Scientist: This site mixes aromatic rings with charged side chains and exposed loop backbone, so a binder has to cover greasy surface without stranding polar groups. The target is an RlpA-like protein double-psi beta-barrel domain-containing protein from Bradyrhizobium.

Its sequence is: MRAQPTLLYCLTIFSLSAFSVAHAESGLASYYGYGKAARSGELTCAHRTRPFGSVLKVSYSGRTIQCRVNDRGPFIRGRIVDLSVPAARALGMMSAGVVRVSVE

The starting design, a 92-residue minibinder, is: DRYEAILGRMLEVANAAPEAEHREALRLSVEAVRGQLQMYLAGRIDVEELREMTQGSLARQARQFDDPEIRARFGQLGEIAEELLDLAEAEQ

The predicted pose of the binder on its target:
Amino acid sequence: MRAQPTLLYCLTIFSLSAFSVAHAESGLASYYGYGKAARSGELTCAHRTRPFGSVLKVSYSGRTIQCRVNDRGPFIRGRIVDLSVPAARALGMMSAGVVRVSVE
Amino acid sequence: DRYEAILGRMLEVANAAPEAEHREALRLSVEAVRGQLQMYLAGRIDVEELREMTQGSLARQARQFDDPEIRARFGQLGEIAEELLDLAEAEQ
């Protein structure tokens, strides 16, 4: 029964390795507010390189939110993403101001 | 065509910055204006949102630097961006 589990295990490991994703980045986040979008509740973010219109998953302190990229930056060393006020509120980071996050 | 000419003038301001870090930040900021314009042209935001995002972004990014030279260049980008925003308003 279960002939050659080693071969099937290797194929399974290879498949899992092919789906192994290490594209999360870690760094500091702050928030920004301007215009109607910041006050209207839309979850948006700024990122140096991620495509405009794409959705980032941002995690902090056991919470995860999704935000749509609509800006570039931040240009401050160590910061990897800036969140709109609604996104920062949903993530629970408003009082802290600058927090370490994981971005996918 | 006319949008690309305006964006090209913004890139000239960015490329003229003497420090590499400043050039990169200014180029990325022009890229942001282009992306925001593309969202407007695709109907995902209106011209009021485009104006607020563009000018708000440039002003905010300028404040991330203490150097008055790059702040002045962000100011120049904002002035040129008004031409892009006026064009978008006229074509709406």

How do they meet?

Colleague: Every structure and effect described here comes from computation, not measurement. The binder's second and third helices lie against target loops that include Tyr34, Arg72 and Phe75. Each variant is compared with the parent sequence, meaning the best design so far.

Scientist: What does F65Y do, in the binder loop after helix 3?

Colleague: It is predicted to diminish binding. Phe65 rests against target Phe75, and with tyrosine no reliable bound arrangement emerges. The added hydroxyl may be hard to accommodate there, and Phe65 stays.

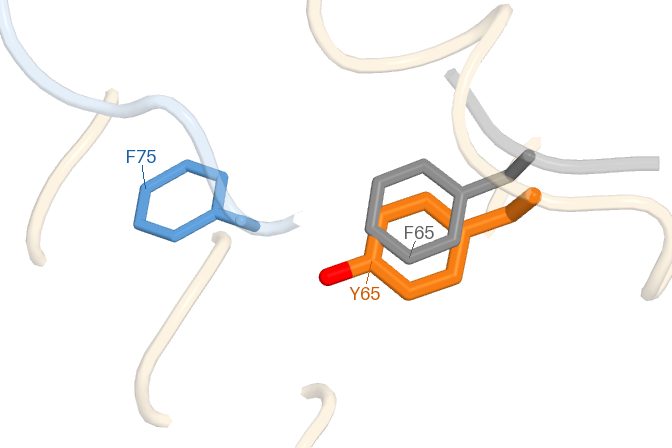
F65Y beside target Phe75, with the old side chain gray, the new one orange and the target blue. These views use one predicted model apiece and draw its polar contacts as dashes; a bond that most other predictions lack is treated as absent in the text.

Scientist: And M39R, in helix 2?

Colleague: That is predicted to boost binding, and it enters the parent sequence. Met39 only grazes target Phe52 and Asn70, while the arginine sits near target Arg68, a like charge that cannot explain the gain. Shifts elsewhere may contribute, including a new salt bridge from binder Glu24 to target Arg48.

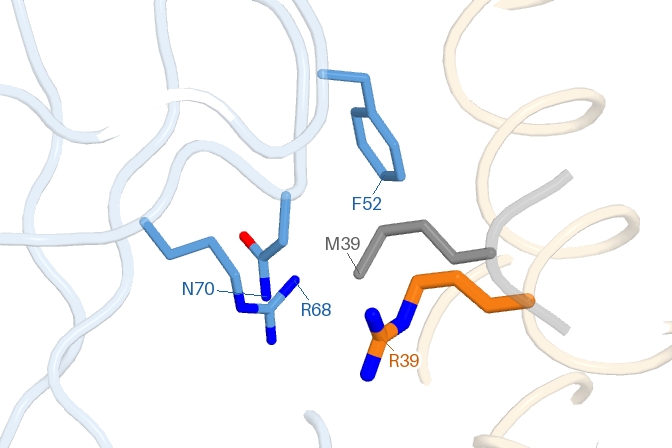
M39R with target Phe52, Arg68 and Asn70.

Scientist: What about A25T+E52Q, in helices 2 and 3?

Colleague: The predicted effect is negative, so neither is kept. Binder residue 25 touches target Phe75 either way, but Glu52's salt bridge with target Arg39 becomes a hydrogen bond. Losing that charge pairing is a plausible cause, though the two substitutions cannot be separated here.

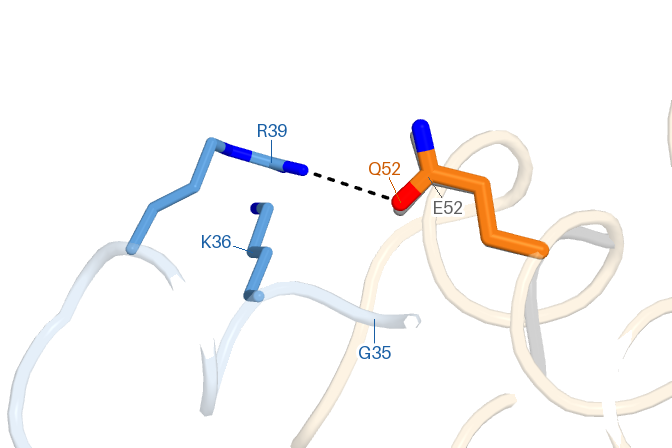
E52Q with target Gly35, Lys36 and Arg39.

Scientist: How does R60M fare, in helix 3?

Colleague: It is predicted to boost binding greatly and is carried forward. Arg60 forms salt bridges with target Asp71 and Asp82 while lying against Tyr32 and Tyr34. Methionine gives up the bridges and nestles against target Tyr31, Tyr32, Tyr34 and Asp82. This aromatic patch may prefer a flexible, nonpolar chain, since salt bridges do not always repay the cost of stripping water from a charge.

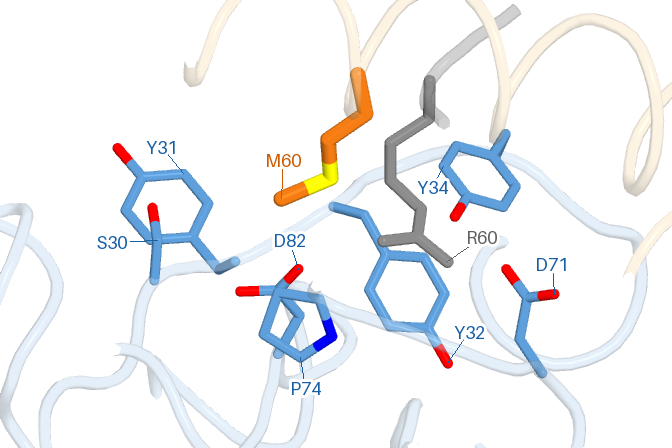
R60M with target residues including Tyr31, Tyr32, Tyr34, Asp71 and Asp82.

Scientist: And E52R+Q64G, both in helix 3?

Colleague: The pair is expected to hurt badly and is dropped. Arg52 replaces attraction to target Arg39 with a like charge. Gly64 loses glutamine's hydrogen bond to target Asp82 and most of its contact with Ile76, and glycine also tends to destabilize helices. Either substitution could be responsible.

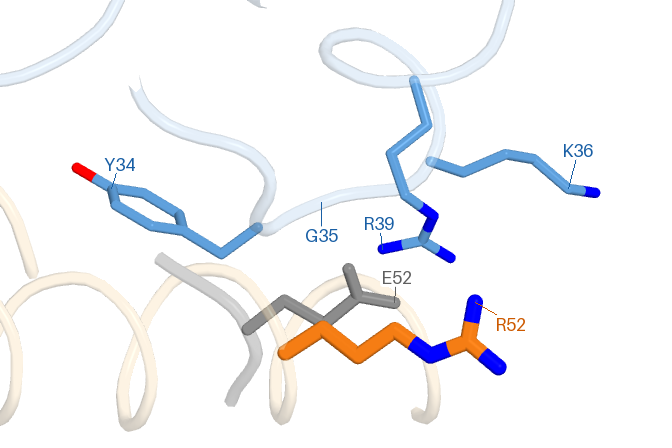
E52R with target Tyr34, Gly35, Lys36 and Arg39.

Scientist: What does Q61F do in that helix?

Colleague: It is predicted to be harmful, so Gln61 stays. The glutamine touches target Phe75 and hydrogen-bonds to its backbone. Phenylalanine lies against target Arg72 and Phe75 but cannot make that bond, and the extra packing apparently fails to compensate.

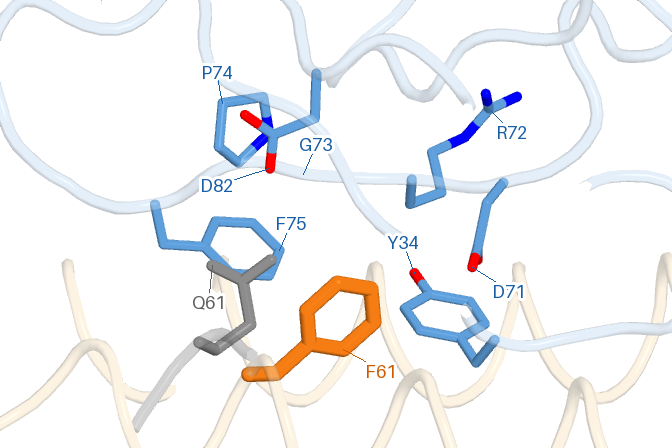
Q61F with target residues including Arg72, Pro74 and Phe75.

Scientist: What about S29N, in helix 2?

Colleague: The predicted effect is strongly negative, and Ser29 is retained. Both serine and the larger asparagine touch target Phe75, so the contacts do not explain the loss.

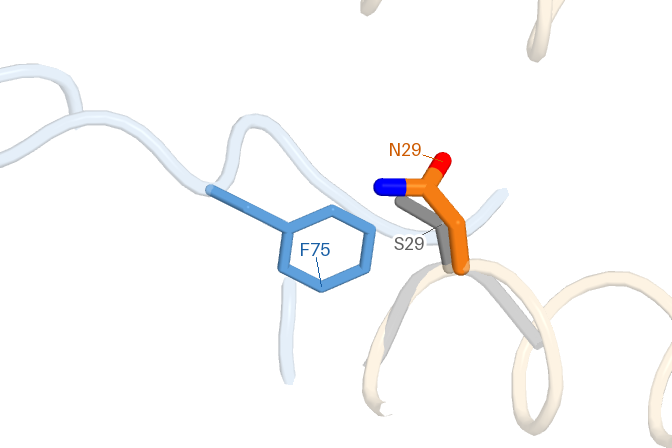
S29N beside target Phe75.

Scientist: And G35Y+S57A, in helices 2 and 3?

Colleague: Together they are expected to help, and both join the parent sequence. Binder Gly35 scarcely reaches target Phe52, whereas tyrosine lies against Phe52 and Asn70. Ala57 touches target Tyr34, as serine does. Elsewhere, binder Leu28 gains contact with target Arg48 and Arg72. The new ring may cover unused surface, but this variant alone cannot assign the credit.

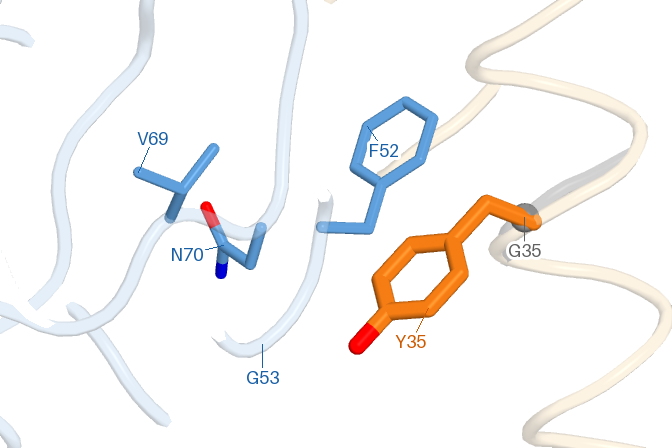
G35Y with target Phe52, Gly53, Val69 and Asn70, the old binder overlaid on the new pose.

Scientist: How does A25I fare, in helix 2?

Colleague: It is predicted to be harmless but brings no gain, so Ala25 stays. Isoleucine meets target Phe75 as alanine does, while binder Leu28 loses touch with target Arg48.

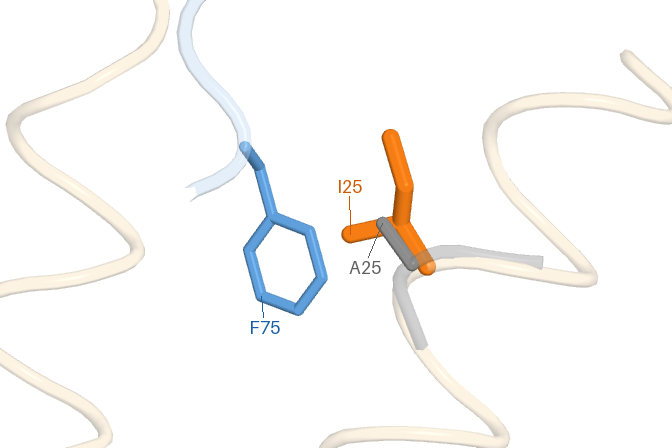
A25I beside target Phe75.

Scientist: And D46Q, in the loop between those helices?

Colleague: Predicted binding is essentially unchanged, and the parent sequence stands. Asp46 forms a salt bridge with target Lys36, whereas glutamine finds no lasting partner. The bridge may be dispensable because binder Glu48 also pairs with that lysine.

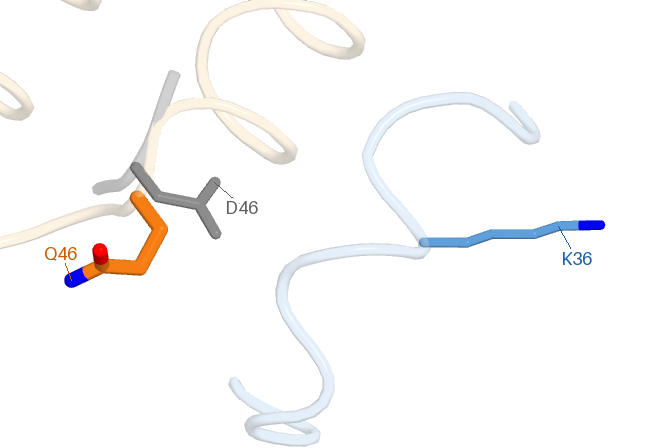
D46Q beside target Lys36.

Scientist: What about E49D, in helix 3?

Colleague: The predicted effect is neutral, so Glu49 remains. The shorter aspartate loses contact with target Gly35 but still touches Lys36 and hydrogen-bonds to its backbone, which may be enough here.

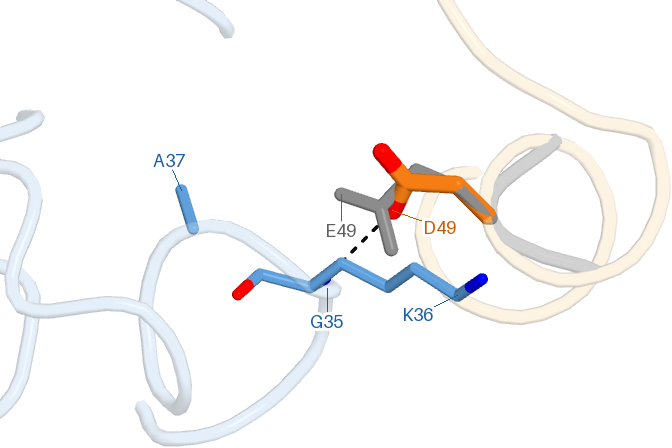
E49D with target Gly35, Lys36 and Ala37.

Scientist: What happens with Y35G, which restores the binder's glycine while keeping Ala57?

Colleague: It is predicted to diminish binding sharply, so Tyr35 stays. The ring's packing against target Phe52 and Asn70 disappears, and although binder Arg39 picks up contacts with both, it evidently cannot substitute. This isolates the tyrosine and suggests that it drives the gain from G35Y+S57A.

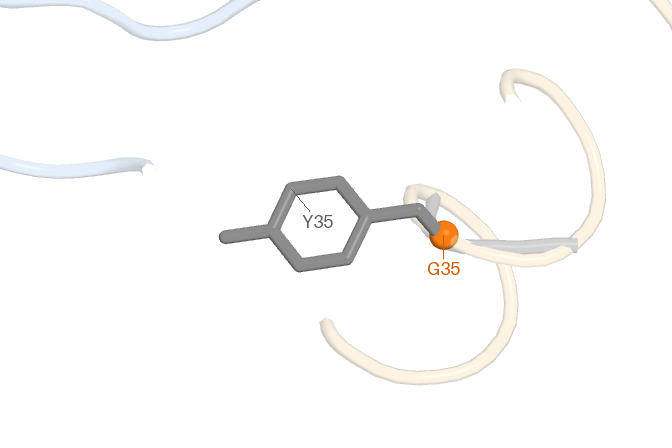
Y35G, with the old binder overlaid on the new pose and no target residue near enough to draw.

Scientist: And E49H+E52L, in helix 3?

Colleague: That variant is predicted to be very harmful and is set aside. In the parent sequence, Glu49 hydrogen-bonds to the backbone of target Lys36, while Glu52 bonds to the backbone of target Gly35 and pairs with target Arg39. The variant yields no trustworthy complex. Removing both acids beside a positive patch probably costs too much, though their shares are unknown.

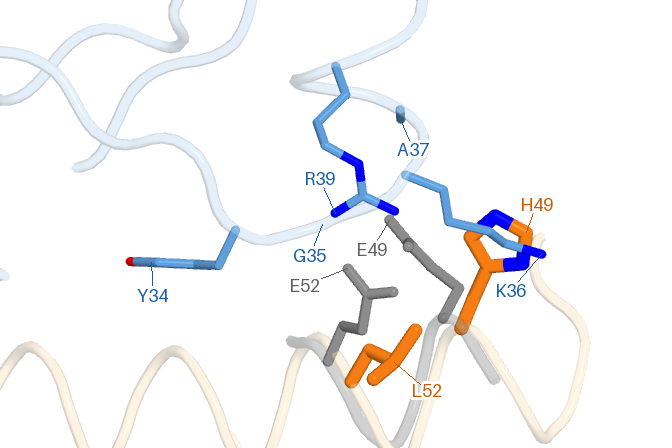
E49H+E52L overlaid on the earlier pose, with target residues including Gly35, Lys36 and Arg39.

Scientist: What does A25V do?

Colleague: It is expected neither to help nor to hurt, and is not adopted. Like isoleucine, valine keeps the contact with target Phe75 while binder Leu28 loses target Arg48. This tolerance of branched side chains points toward E52Q as the liability in A25T+E52Q, although threonine is more polar and the parent sequence differs.

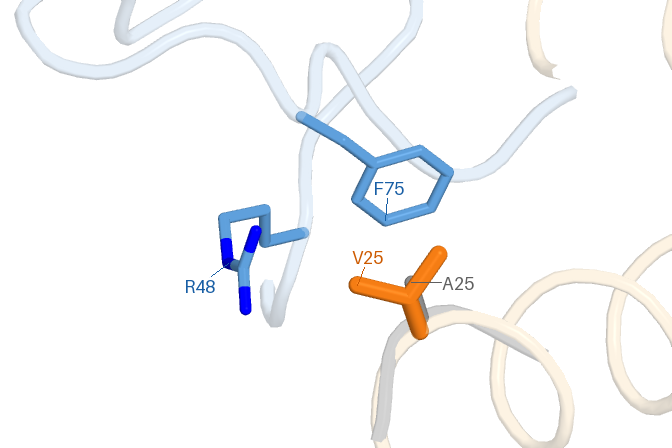
A25V with target Arg48 and Phe75.

Scientist: How about A32E, in helix 2?

Colleague: A large negative effect is predicted, so Ala32 stays. Its methyl group fits against target Phe52 and Arg72, and with glutamate the binder cannot be placed with confidence. An acid could in principle pair with that arginine, but the spot is probably too tight for a long, charged chain.

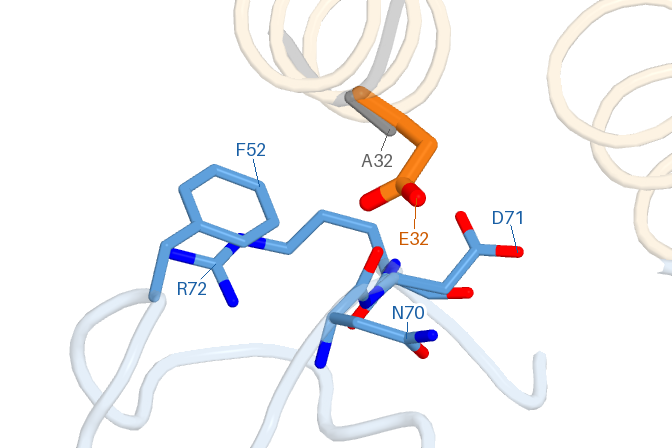
A32E overlaid on the earlier pose, with target Phe52, Asn70, Asp71 and Arg72.

Scientist: And Y35Q+Q61Y?

Colleague: It is expected to hurt severely, and neither substitution is kept. In the parent sequence, Tyr35 covers target Phe52 and Asn70, and Gln61 meets target Phe75. The variant has no dependable docked structure to inspect. Both substitutions may contribute, since they echo Y35G and Q61F.

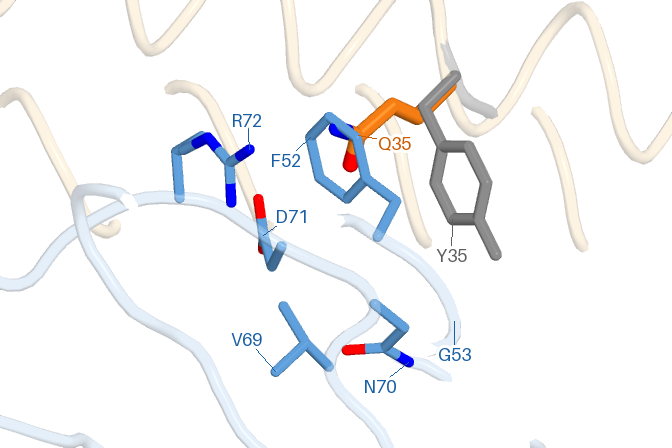
Y35Q overlaid on the earlier pose, with target residues including Phe52, Val69 and Asn70.

Scientist: What about L28H, in helix 2?

Colleague: It is predicted to diminish binding, and Leu28 remains. Leucine spans target Arg48, Arg72 and Phe75, while histidine loses Arg48. That contact also disappears harmlessly with A25I and A25V, so histidine's polarity or shape is the likelier cause.

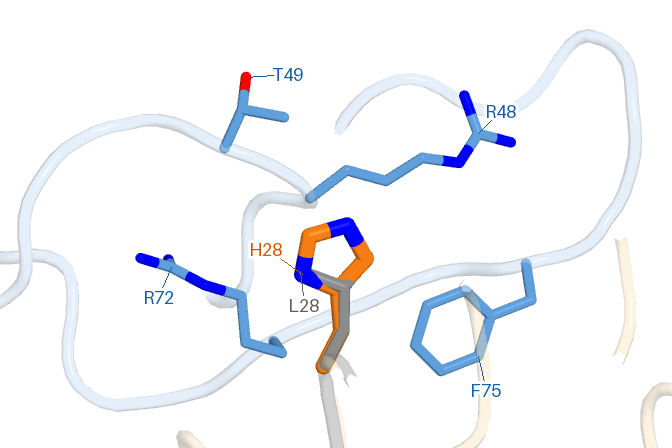
L28H with target Arg48, Thr49, Arg72 and Phe75.

Scientist: Which design comes out best overall?

Colleague: The one carrying G35Y+M39R+S57A+R60M. Its interface is confidently modelled, and its predicted binding is far better than the starting design's.

Its sequence is: DRYEAILGRMLEVANAAPEAEHREALRLSVEAVRYQLQRYLAGRIDVEELREMTQGALAMQARQFDDPEIRARFGQLGEIAEELLDLAEAEQ

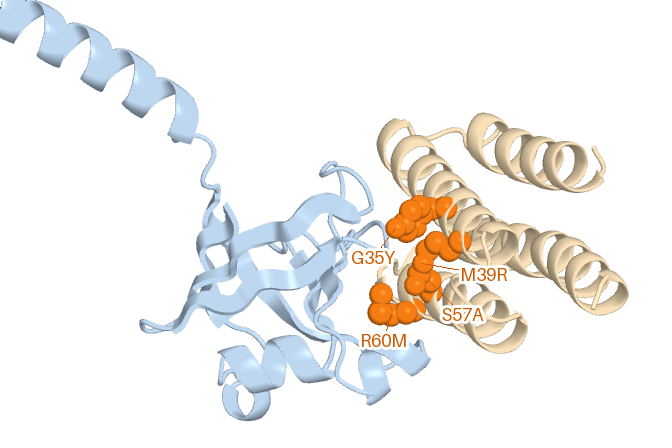
The whole final complex, with the target pale blue, the binder pale orange and side chains that differ from the start as orange spheres.

Scientist: So what does this target want from a binder?

Colleague: The predictions favor covering its aromatic patches with well-fitted side chains. The clearest cases are binder Met60, flexible and nonpolar against target Tyr32 and Tyr34, and binder Tyr35, a ring against target Phe52 and Asn70. Around target Phe75, they favor hydrophobic Leu28 and Phe65 on the binder, with glutamine rather than a ring at 61. Small residues are preferred at binder positions 29 and 32, whereas 25 accepts alanine, valine or isoleucine.

At the charged edge, they favor an acid at binder position 52 facing target Arg39, though that evidence comes only from paired substitutions. Either acid serves at binder position 49, and the salt bridge from 46 appears optional. Arginine is favored over methionine at binder position 39 for unclear reasons, and Ala57 has no demonstrated benefit of its own.

On the binder, the predictions argue against adding polarity at 28 or 65, placing asparagine at 29 or glutamate at 32, removing the ring at 35, and stripping the acids from 49 and 52 together.